The starting design was a 113-residue nanobody that sat against short strands and adjoining loops of a dUTP diphosphatase from Alloherpesviridae, using all three CDRs and part of its framework.

Target sequence: MAAPIRFSIFPGYKPEDVRIPTMGSAHSAGFDLSTCEAQEFVGGNHYRVATGLAAAIPQGYVGIITPRSSHAANFTCTGIVDSDYRGMLRILVTALKDFSVTKHERIAQMVVTPYFAQAEVVDYESLDQTDRGTGGFGSTGRT

Starting nanobody: DVQLVESGGGLVQPGGSLRLSCAASESIFSIRILAWYRQGPGEQRELVAVILKSGSTTYADSVKGRFTISRDNAKNMVYLLMSNLRPEDTAVYYCNRAREPPWGQGTQVTVSS

A model of the two together, with the target as the first chain:
């Protein structure tokens, strides 16, 4: 990666309410995203959780927001963050059960990854053959 | 709808203690989330403490270690034991089911010397 991801506090948020992301460990794939306040969640409901952050993701990369492992039983989320997005990062929580979080709790992470922007449609016969072929569900062809 | 009525507020000196009570009009046994909130002068209502049906609790950072939430299913009561009170704890305190209307009238806590 040539340039770092740049984070900033989104306008209108106080520095004491926002946690700047860090890598969780030397082997972590993502940047931890934290809450700005304590909050309760009702199972079955949807929430737009503010992080108080904005990000500048380098062109050619995309941000993917997922729950941290410590919260994987509590909620699901799906978030795609494009490289030109400068709005506040939000964690779009779908609560799987009742739970609550404290202020500044790290509940999600953003993984930043390259992506392909170009595609073409070809005839099936033009795809190169592989040993796997169509055997994606644990089968291998013998004939 | 379950009605929740707050009581136990009052004037207290810094460092003092109070216990707030929340009486429910119906059984709270099946209620999954019960919480205390507070609203200071000119401020928005904020979460103070949460207790789940499981008994798990969560506290706002500003009150952690000083406040204790509990529930008594047999008496249909929720409590907030407040210790080591500070002037910034001055607020109207509300008991509620995860921010679901209607809200009660609340109970005033004033911490002043």
């Amino acid at each position: 990666m040539a340039a770092p991801i740049r984070f900033s506090i989104f306008p209108g948020y106080k520095p004491e309410d926002v946690r700047i992301p860090t890598m969780g460990s030397a082997h972590s794939a993502g940047f931890d995203l934290s809450t700005c306040e304590a909050q309760e969640f009702v199972g079955g409901n949807h929430y737009r959780v503010a992080t108080g952050l904005a990000a500048a993701i380098p062109q050619g990369y995309v941000g993917i927001i997922t729950p941290r492992s410590s919260h994987a039983a509590n909620f699901t989320c799906t978030g795609i963050v494009d490289s030109d997005y400068r709005g506040m990062l939000r964690i779009l929580v779908t609560a799987l059960k009742d739970f609550s979080v404290t202020k500044h709790e790290r509940i999600a992470q953003m993984v930043v990854t390259p992506y392909f922007a170009q595609a073409e449609v070809v005839d099936y016969e033009s795809l190169d053959q592989t040993d796997r072929g169509t055997g994606g569900f644990g089968s291998t062809g013998r004939t | 709808d379950v009605q929740l009525v707050e009581s136990g507020g009052g004037l207290v000196q810094p460092g003092g203690s109070l216990r707030l009570s929340c009486a429910a009009s119906e059984s709270i046994f099946s209620i999954r989330i019960l919480a205390w909130y507070r609203q200071g002068p000119g401020e928005q209502r904020e979460l103070v403490a949460v207790i789940l049906k499981s008994g798990s609790t969560t506290y706002a950072d500003s009150v952690k270690g000083r406040f204790t939430i509990s529930r008594d299913n047999a008496k249909n009561m929720v409590y907030l034991l407040m210790s080591n009170l500070r002037p910034e704890d001055t607020a109207v305190y509300y008991c509620n089911r995860a921010r679901e209307p209607p809200w009660g009238q609340g109970t005033q806590v004033t911490v002043s010397s």

All structures and outcomes here were in silico predictions, with binding judged from a model's score for the interface. Numbering runs sequentially along each chain, without an antibody scheme.

The target's Glu40 took a hydrogen bond from the nanobody's Tyr37 and a salt bridge from its Arg99, while the target's Asp98 paired with Arg32 of CDR1. CDR2 lay along the target's Ser100 to Thr102. In the framework, Leu47 rested on the target's Ala38 and Gln39, and Asp61 on the target's Lys103. Each mutant was made from the baseline, the best nanobody up to that point.

The first mutant had alanine in place of Val50, serine in place of Thr58 and glutamine in place of Tyr59, all in CDR2. Val50 had leaned on the target's Glu40 and Ser100. Thr58 had hydrogen-bonded to that serine and packed against the target's Val101 and Thr102, the latter also grazed by Tyr59. The mutant was inferior by the score and could not be placed reliably, perhaps because the smaller side chains left gaps against the strands.

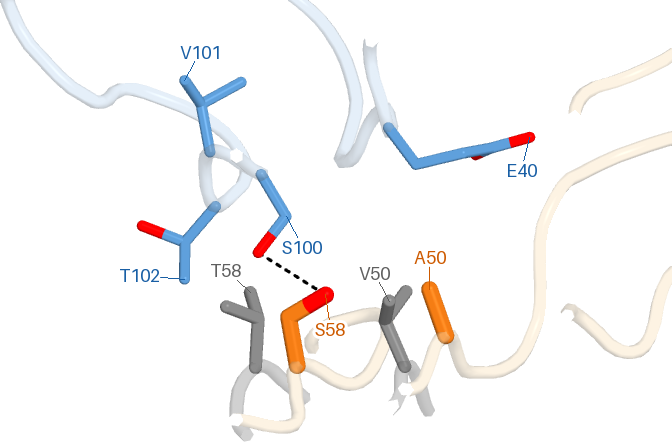
Serine in place of Thr58 and alanine in place of Val50, with old side chains gray, new ones orange, and the target's Glu40, Ser100, Val101 and Thr102 blue. Only one of the repeated predictions is pictured each time, with dashes for its possible hydrogen bonds; a bond that most other predictions lack is treated as absent in the text.

Next, asparagine in place of Arg32 removed the charge facing the target's Asp98, and serine in place of Thr58 trimmed the partner of the target's Ser100. A weaker binder was expected, and no dependable pose emerged. Serine keeps threonine's hydroxyl, so the missing methyl may have mattered, though the asparagine could also have been responsible.

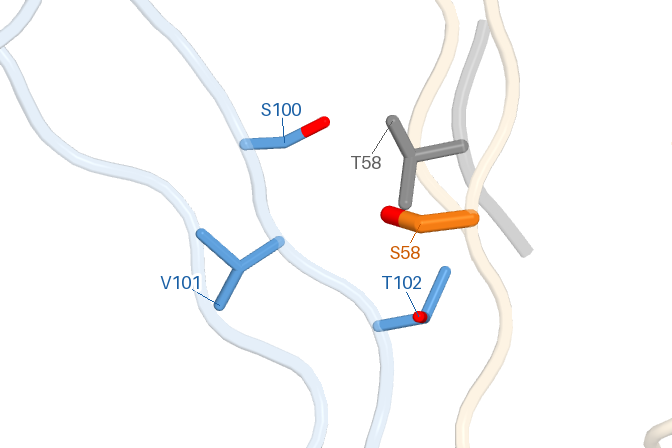
Serine in place of Thr58, beside the target's Ser100, Val101 and Thr102.

Tyrosine in place of Arg32 and leucine in place of Ile33 came with alanine in place of Thr58. The CDR1 pair had covered the target's Asp98, with Ile33 also reaching the target's Val42. This mutant was inferior by the score, its placement uncertain. Alanine cannot make threonine's hydrogen bond to the target's Ser100, which was one plausible cost.

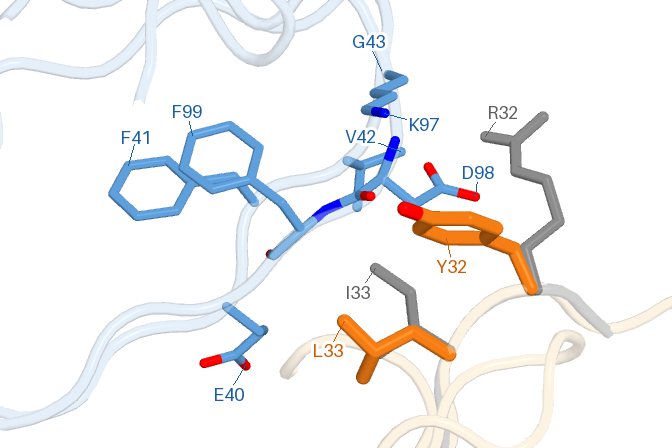
Tyrosine in place of Arg32 and leucine in place of Ile33, overlaid on the baseline pose near the target's Glu40, Val42 and Asp98.

Tyrosine in place of Arg32 was then paired with aspartate in place of Tyr59, altering the bridge to the target's Asp98 and a glancing contact with its Thr102. The pair was expected to make a weaker binder. There was no trustworthy pose, but a more negative nanobody may have suited this acidic patch poorly.

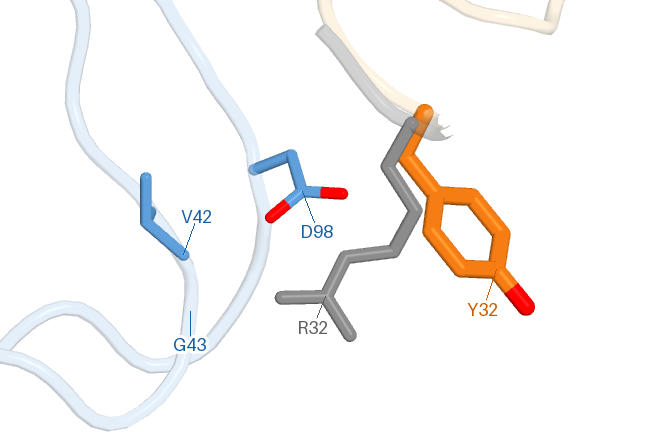
Tyrosine in place of Arg32, overlaid on the baseline pose by the target's Val42, Gly43 and Asp98.

Lysine in place of Arg32 kept a positive charge for the target's Asp98, while asparagine in place of Leu52 changed a CDR2 residue that had brushed the target's Asp98 and Phe99. By the score the mutant was inferior, and it lacked a settled pose. Keeping the charge was apparently not enough, at least with a polar residue at position 52.

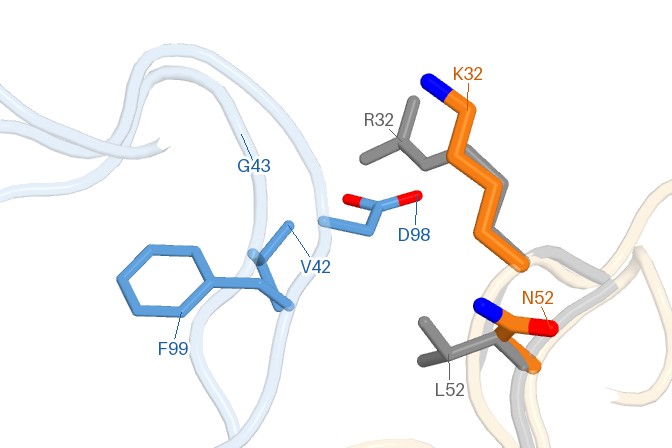
Lysine in place of Arg32 and asparagine in place of Leu52, overlaid on the baseline pose near the target's Val42, Asp98 and Phe99.

Another mutant carried isoleucine in place of Leu52, beside the target's Phe99, and tyrosine in place of Thr58, against its Ser100. It was expected to be a weaker binder and could not be positioned with confidence. An aromatic ring probably fitted badly where threonine had lain close to the strand.

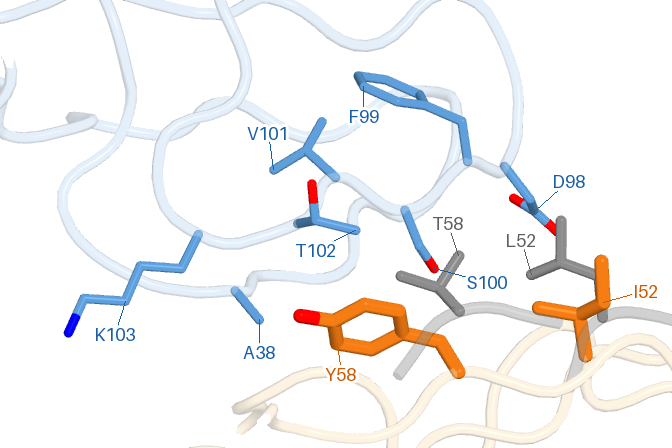
Tyrosine in place of Thr58 and isoleucine in place of Leu52, with the target's Ala38 and Asp98 through Lys103.

Phenylalanine in place of Tyr59 and glycine in place of CDR3's Ala98 changed residues that had only skimmed the target, the first at Thr102 and the second at Glu40 and Val42. The result was inferior by the score, with no reliable pose. Such faint contacts did not explain the loss, though glycine may have loosened CDR3.

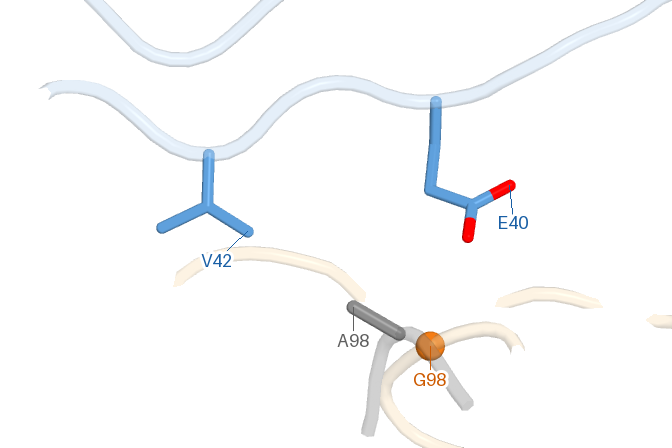
Glycine in place of Ala98, near the target's Glu40 and Val42.

Within CDR1, serine in place of Phe29 accompanied serine in place of Arg32 and leucine in place of Ile33. Phe29 had made no lasting contact, while the other two had covered the target's Asp98 and Val42 between them. This mutant was expected to be a much stronger binder and became the baseline. Ser32 hydrogen-bonded to the target's Asp98, and Leu33 and the framework's Leu47 both packed against the target's Glu40. The salt bridge was thus dispensable. A smaller residue 32 may have let the loop settle better, although no substitution could be credited alone.

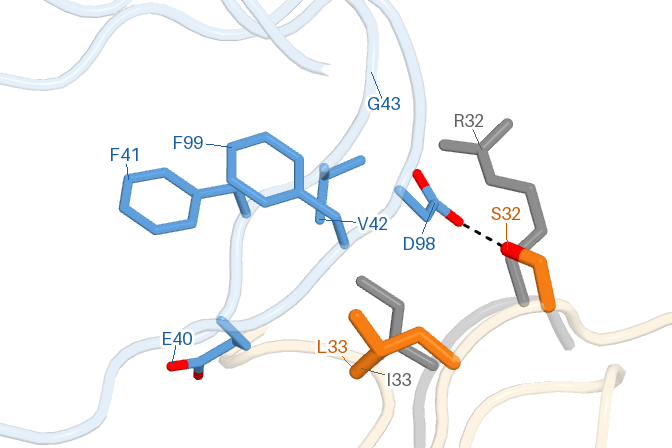
Leucine in place of Ile33 and serine in place of Arg32, with the target's Glu40, Val42 and Asp98.

Glutamine in place of Leu33 and tyrosine in place of Arg99 then replaced two partners of the target's Glu40, one hydrophobic and one charged. The mutant was about level by the score and was not kept. It sat differently, with Gln33 hydrogen-bonded to the backbone of the target's Arg48. Tyr99 lay against the target's Tyr13, Asp17, Cys36 and Glu37, making a backbone hydrogen bond with the first and a hydrogen bond with the second. These contacts presumably offset those given up.

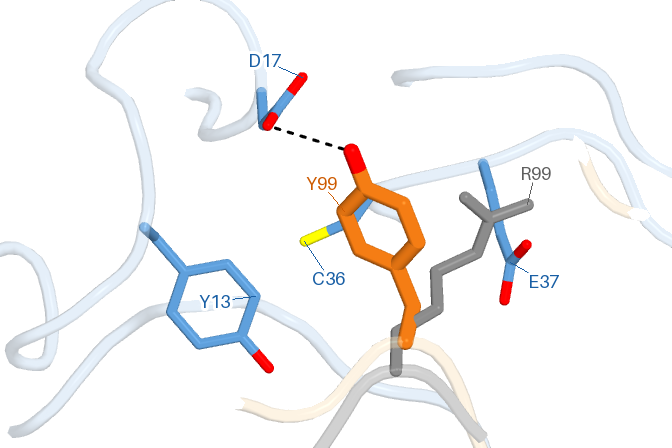
Tyrosine in place of Arg99, with the old nanobody overlaid on the new pose beside the target's Tyr13, Asp17, Cys36 and Glu37.

Further along CDR3, arginine in place of Glu100 and glutamate in place of Pro101 changed two residues without persistent target contacts. The mutant was superior by the score, and both substitutions were carried forward. Neither new residue engaged the target steadily, so contacts did not explain the gain. Altered loop shape or a more positive net charge may have helped.

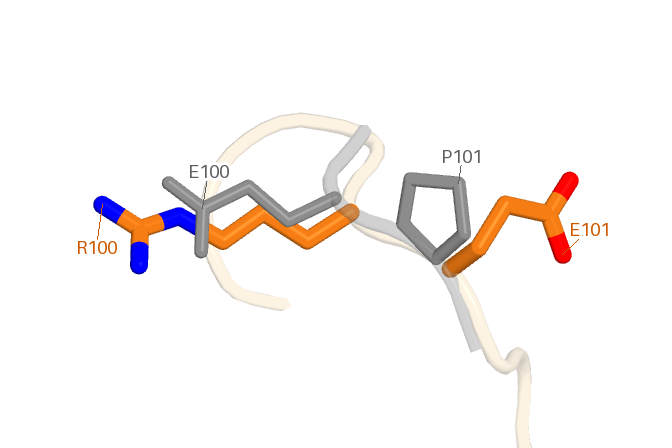
Arginine in place of Glu100 and glutamate in place of Pro101, with no target residue near enough to draw.

Valine in place of Leu52 and serine in place of Thr58 each removed one carbon, from a light contact with the target's Asp98 and Phe99 and a close one with its Ser100 to Thr102. A far weaker binder was expected, and no convincing pose was found. CDR2 seemed to need a precise fit, though the two effects could not be separated.

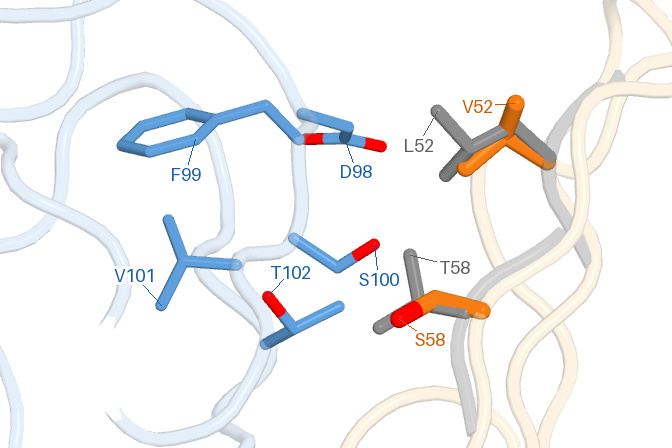
Serine in place of Thr58 and valine in place of Leu52, overlaid on the baseline pose along the target's Asp98 through Thr102.

Glycine in place of Ser32 removed the hydroxyl bonded to the target's Asp98. With it came isoleucine in place of Leu33, which by then touched the target's Glu40 and Asp98. Superior by the score, this mutant became the baseline. Gly32 only grazed the target's Asp98, but the restored Ile33 spanned the target's Glu40, Val42 and Asp98. The nanobody's Val50 regained packing against that glutamate, while its Arg99 lost packing there but kept the salt bridge. Better nonpolar fit may have outweighed the lost hydrogen bond.

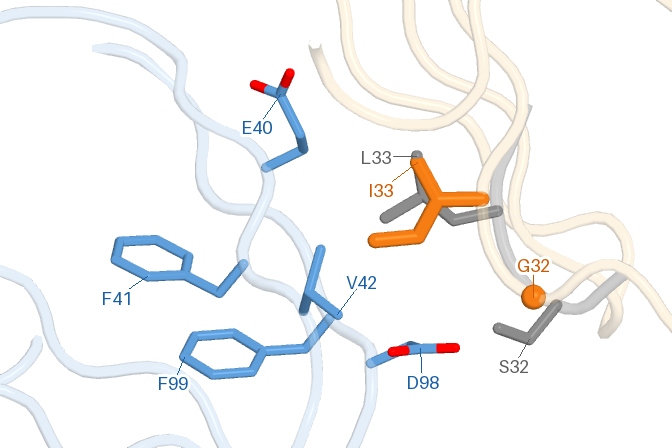
Isoleucine in place of Leu33 and glycine in place of Ser32, with the target's Glu40, Val42 and Asp98.

Phenylalanine in place of Thr58 and tyrosine in place of Ala98 put rings where small residues had bonded to the target's Ser100 and skimmed its Glu40 and Val42. The mutant was far inferior by the score and had no secure pose. Crowding and the loss of threonine's hydroxyl were both likely costs.

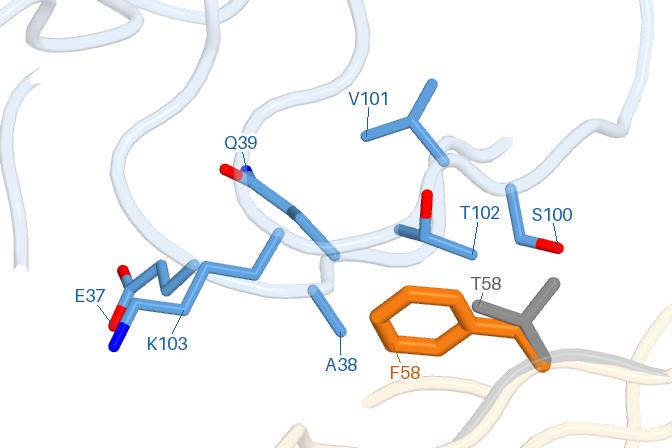
Phenylalanine in place of Thr58, overlaid on the baseline pose near the target's Ala38 and Ser100 through Lys103.

Tyrosine in place of Ile33, tyrosine in place of Thr58 and arginine in place of Ala98 followed. Together the old residues had met the target's Glu40, Val42, Asp98 and Ser100 to Thr102. This was expected to be a much weaker binder, and its placement was unresolved. The larger side chains probably lacked room, whatever attraction arginine offered the target's Glu40.

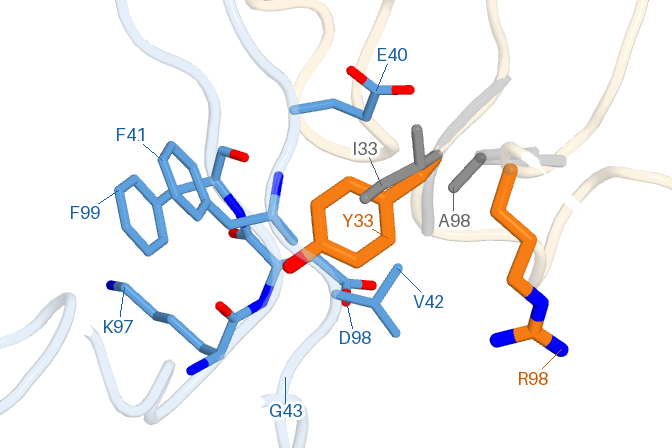
Tyrosine in place of Ile33 and arginine in place of Ala98, overlaid on the baseline pose by the target's Glu40, Val42 and Asp98.

Phenylalanine in place of Tyr59, which now brushed the target's Ala38, was combined with lysine in place of Arg99, the salt-bridge partner of the target's Glu40. The mutant was inferior by the score. Lys99 kept the bridge and Phe59 the faint contact, but the nanobody's Leu47 no longer packed against that glutamate. Arginine's broader head or tyrosine's hydroxyl may have helped seat the interface.

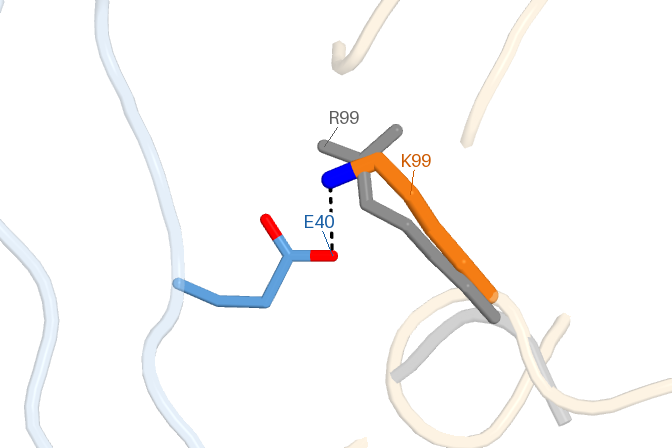
Lysine in place of Arg99, beside the target's Glu40.

The best design overall therefore differed from the start by Ser29, Gly32, Arg100 and Glu101. It was expected to be a much stronger binder than the starting nanobody, with an interface predicted at moderate confidence.

Final nanobody: DVQLVESGGGLVQPGGSLRLSCAASESISSIGILAWYRQGPGEQRELVAVILKSGSTTYADSVKGRFTISRDNAKNMVYLLMSNLRPEDTAVYYCNRARREPWGQGTQVTVSS

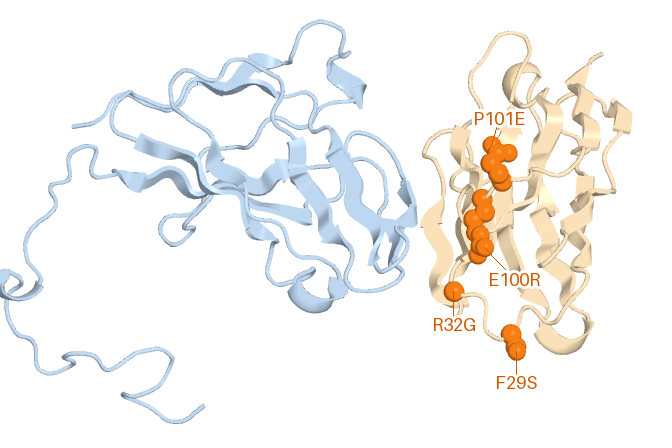
The whole final complex, with the target pale blue, the nanobody pale orange and side chains that differ from the start as orange spheres.

Against this target, the predictions favored a nanobody that surrounded the target's Glu40 with a hydrogen bond from Tyr37, a salt bridge from Arg99 and aliphatic packing from Ile33, Leu47 and Val50. Along the second stretch they favored Thr58 bonded to the target's Ser100, flanked by Leu52 on the target's Phe99 and Asp61 on the target's Lys103. On the nanobody, gains came with a small residue at 32 and with Ser29, Arg100 and Glu101 outside the contact surface. Every mutant that altered its Thr58, Leu52, Tyr59 or Ala98 was inferior, even with conservative replacements. None of those substitutions was tested alone, but the predictions favored leaving all four in place and, especially, avoiding bulky side chains at nanobody positions 58 and 98.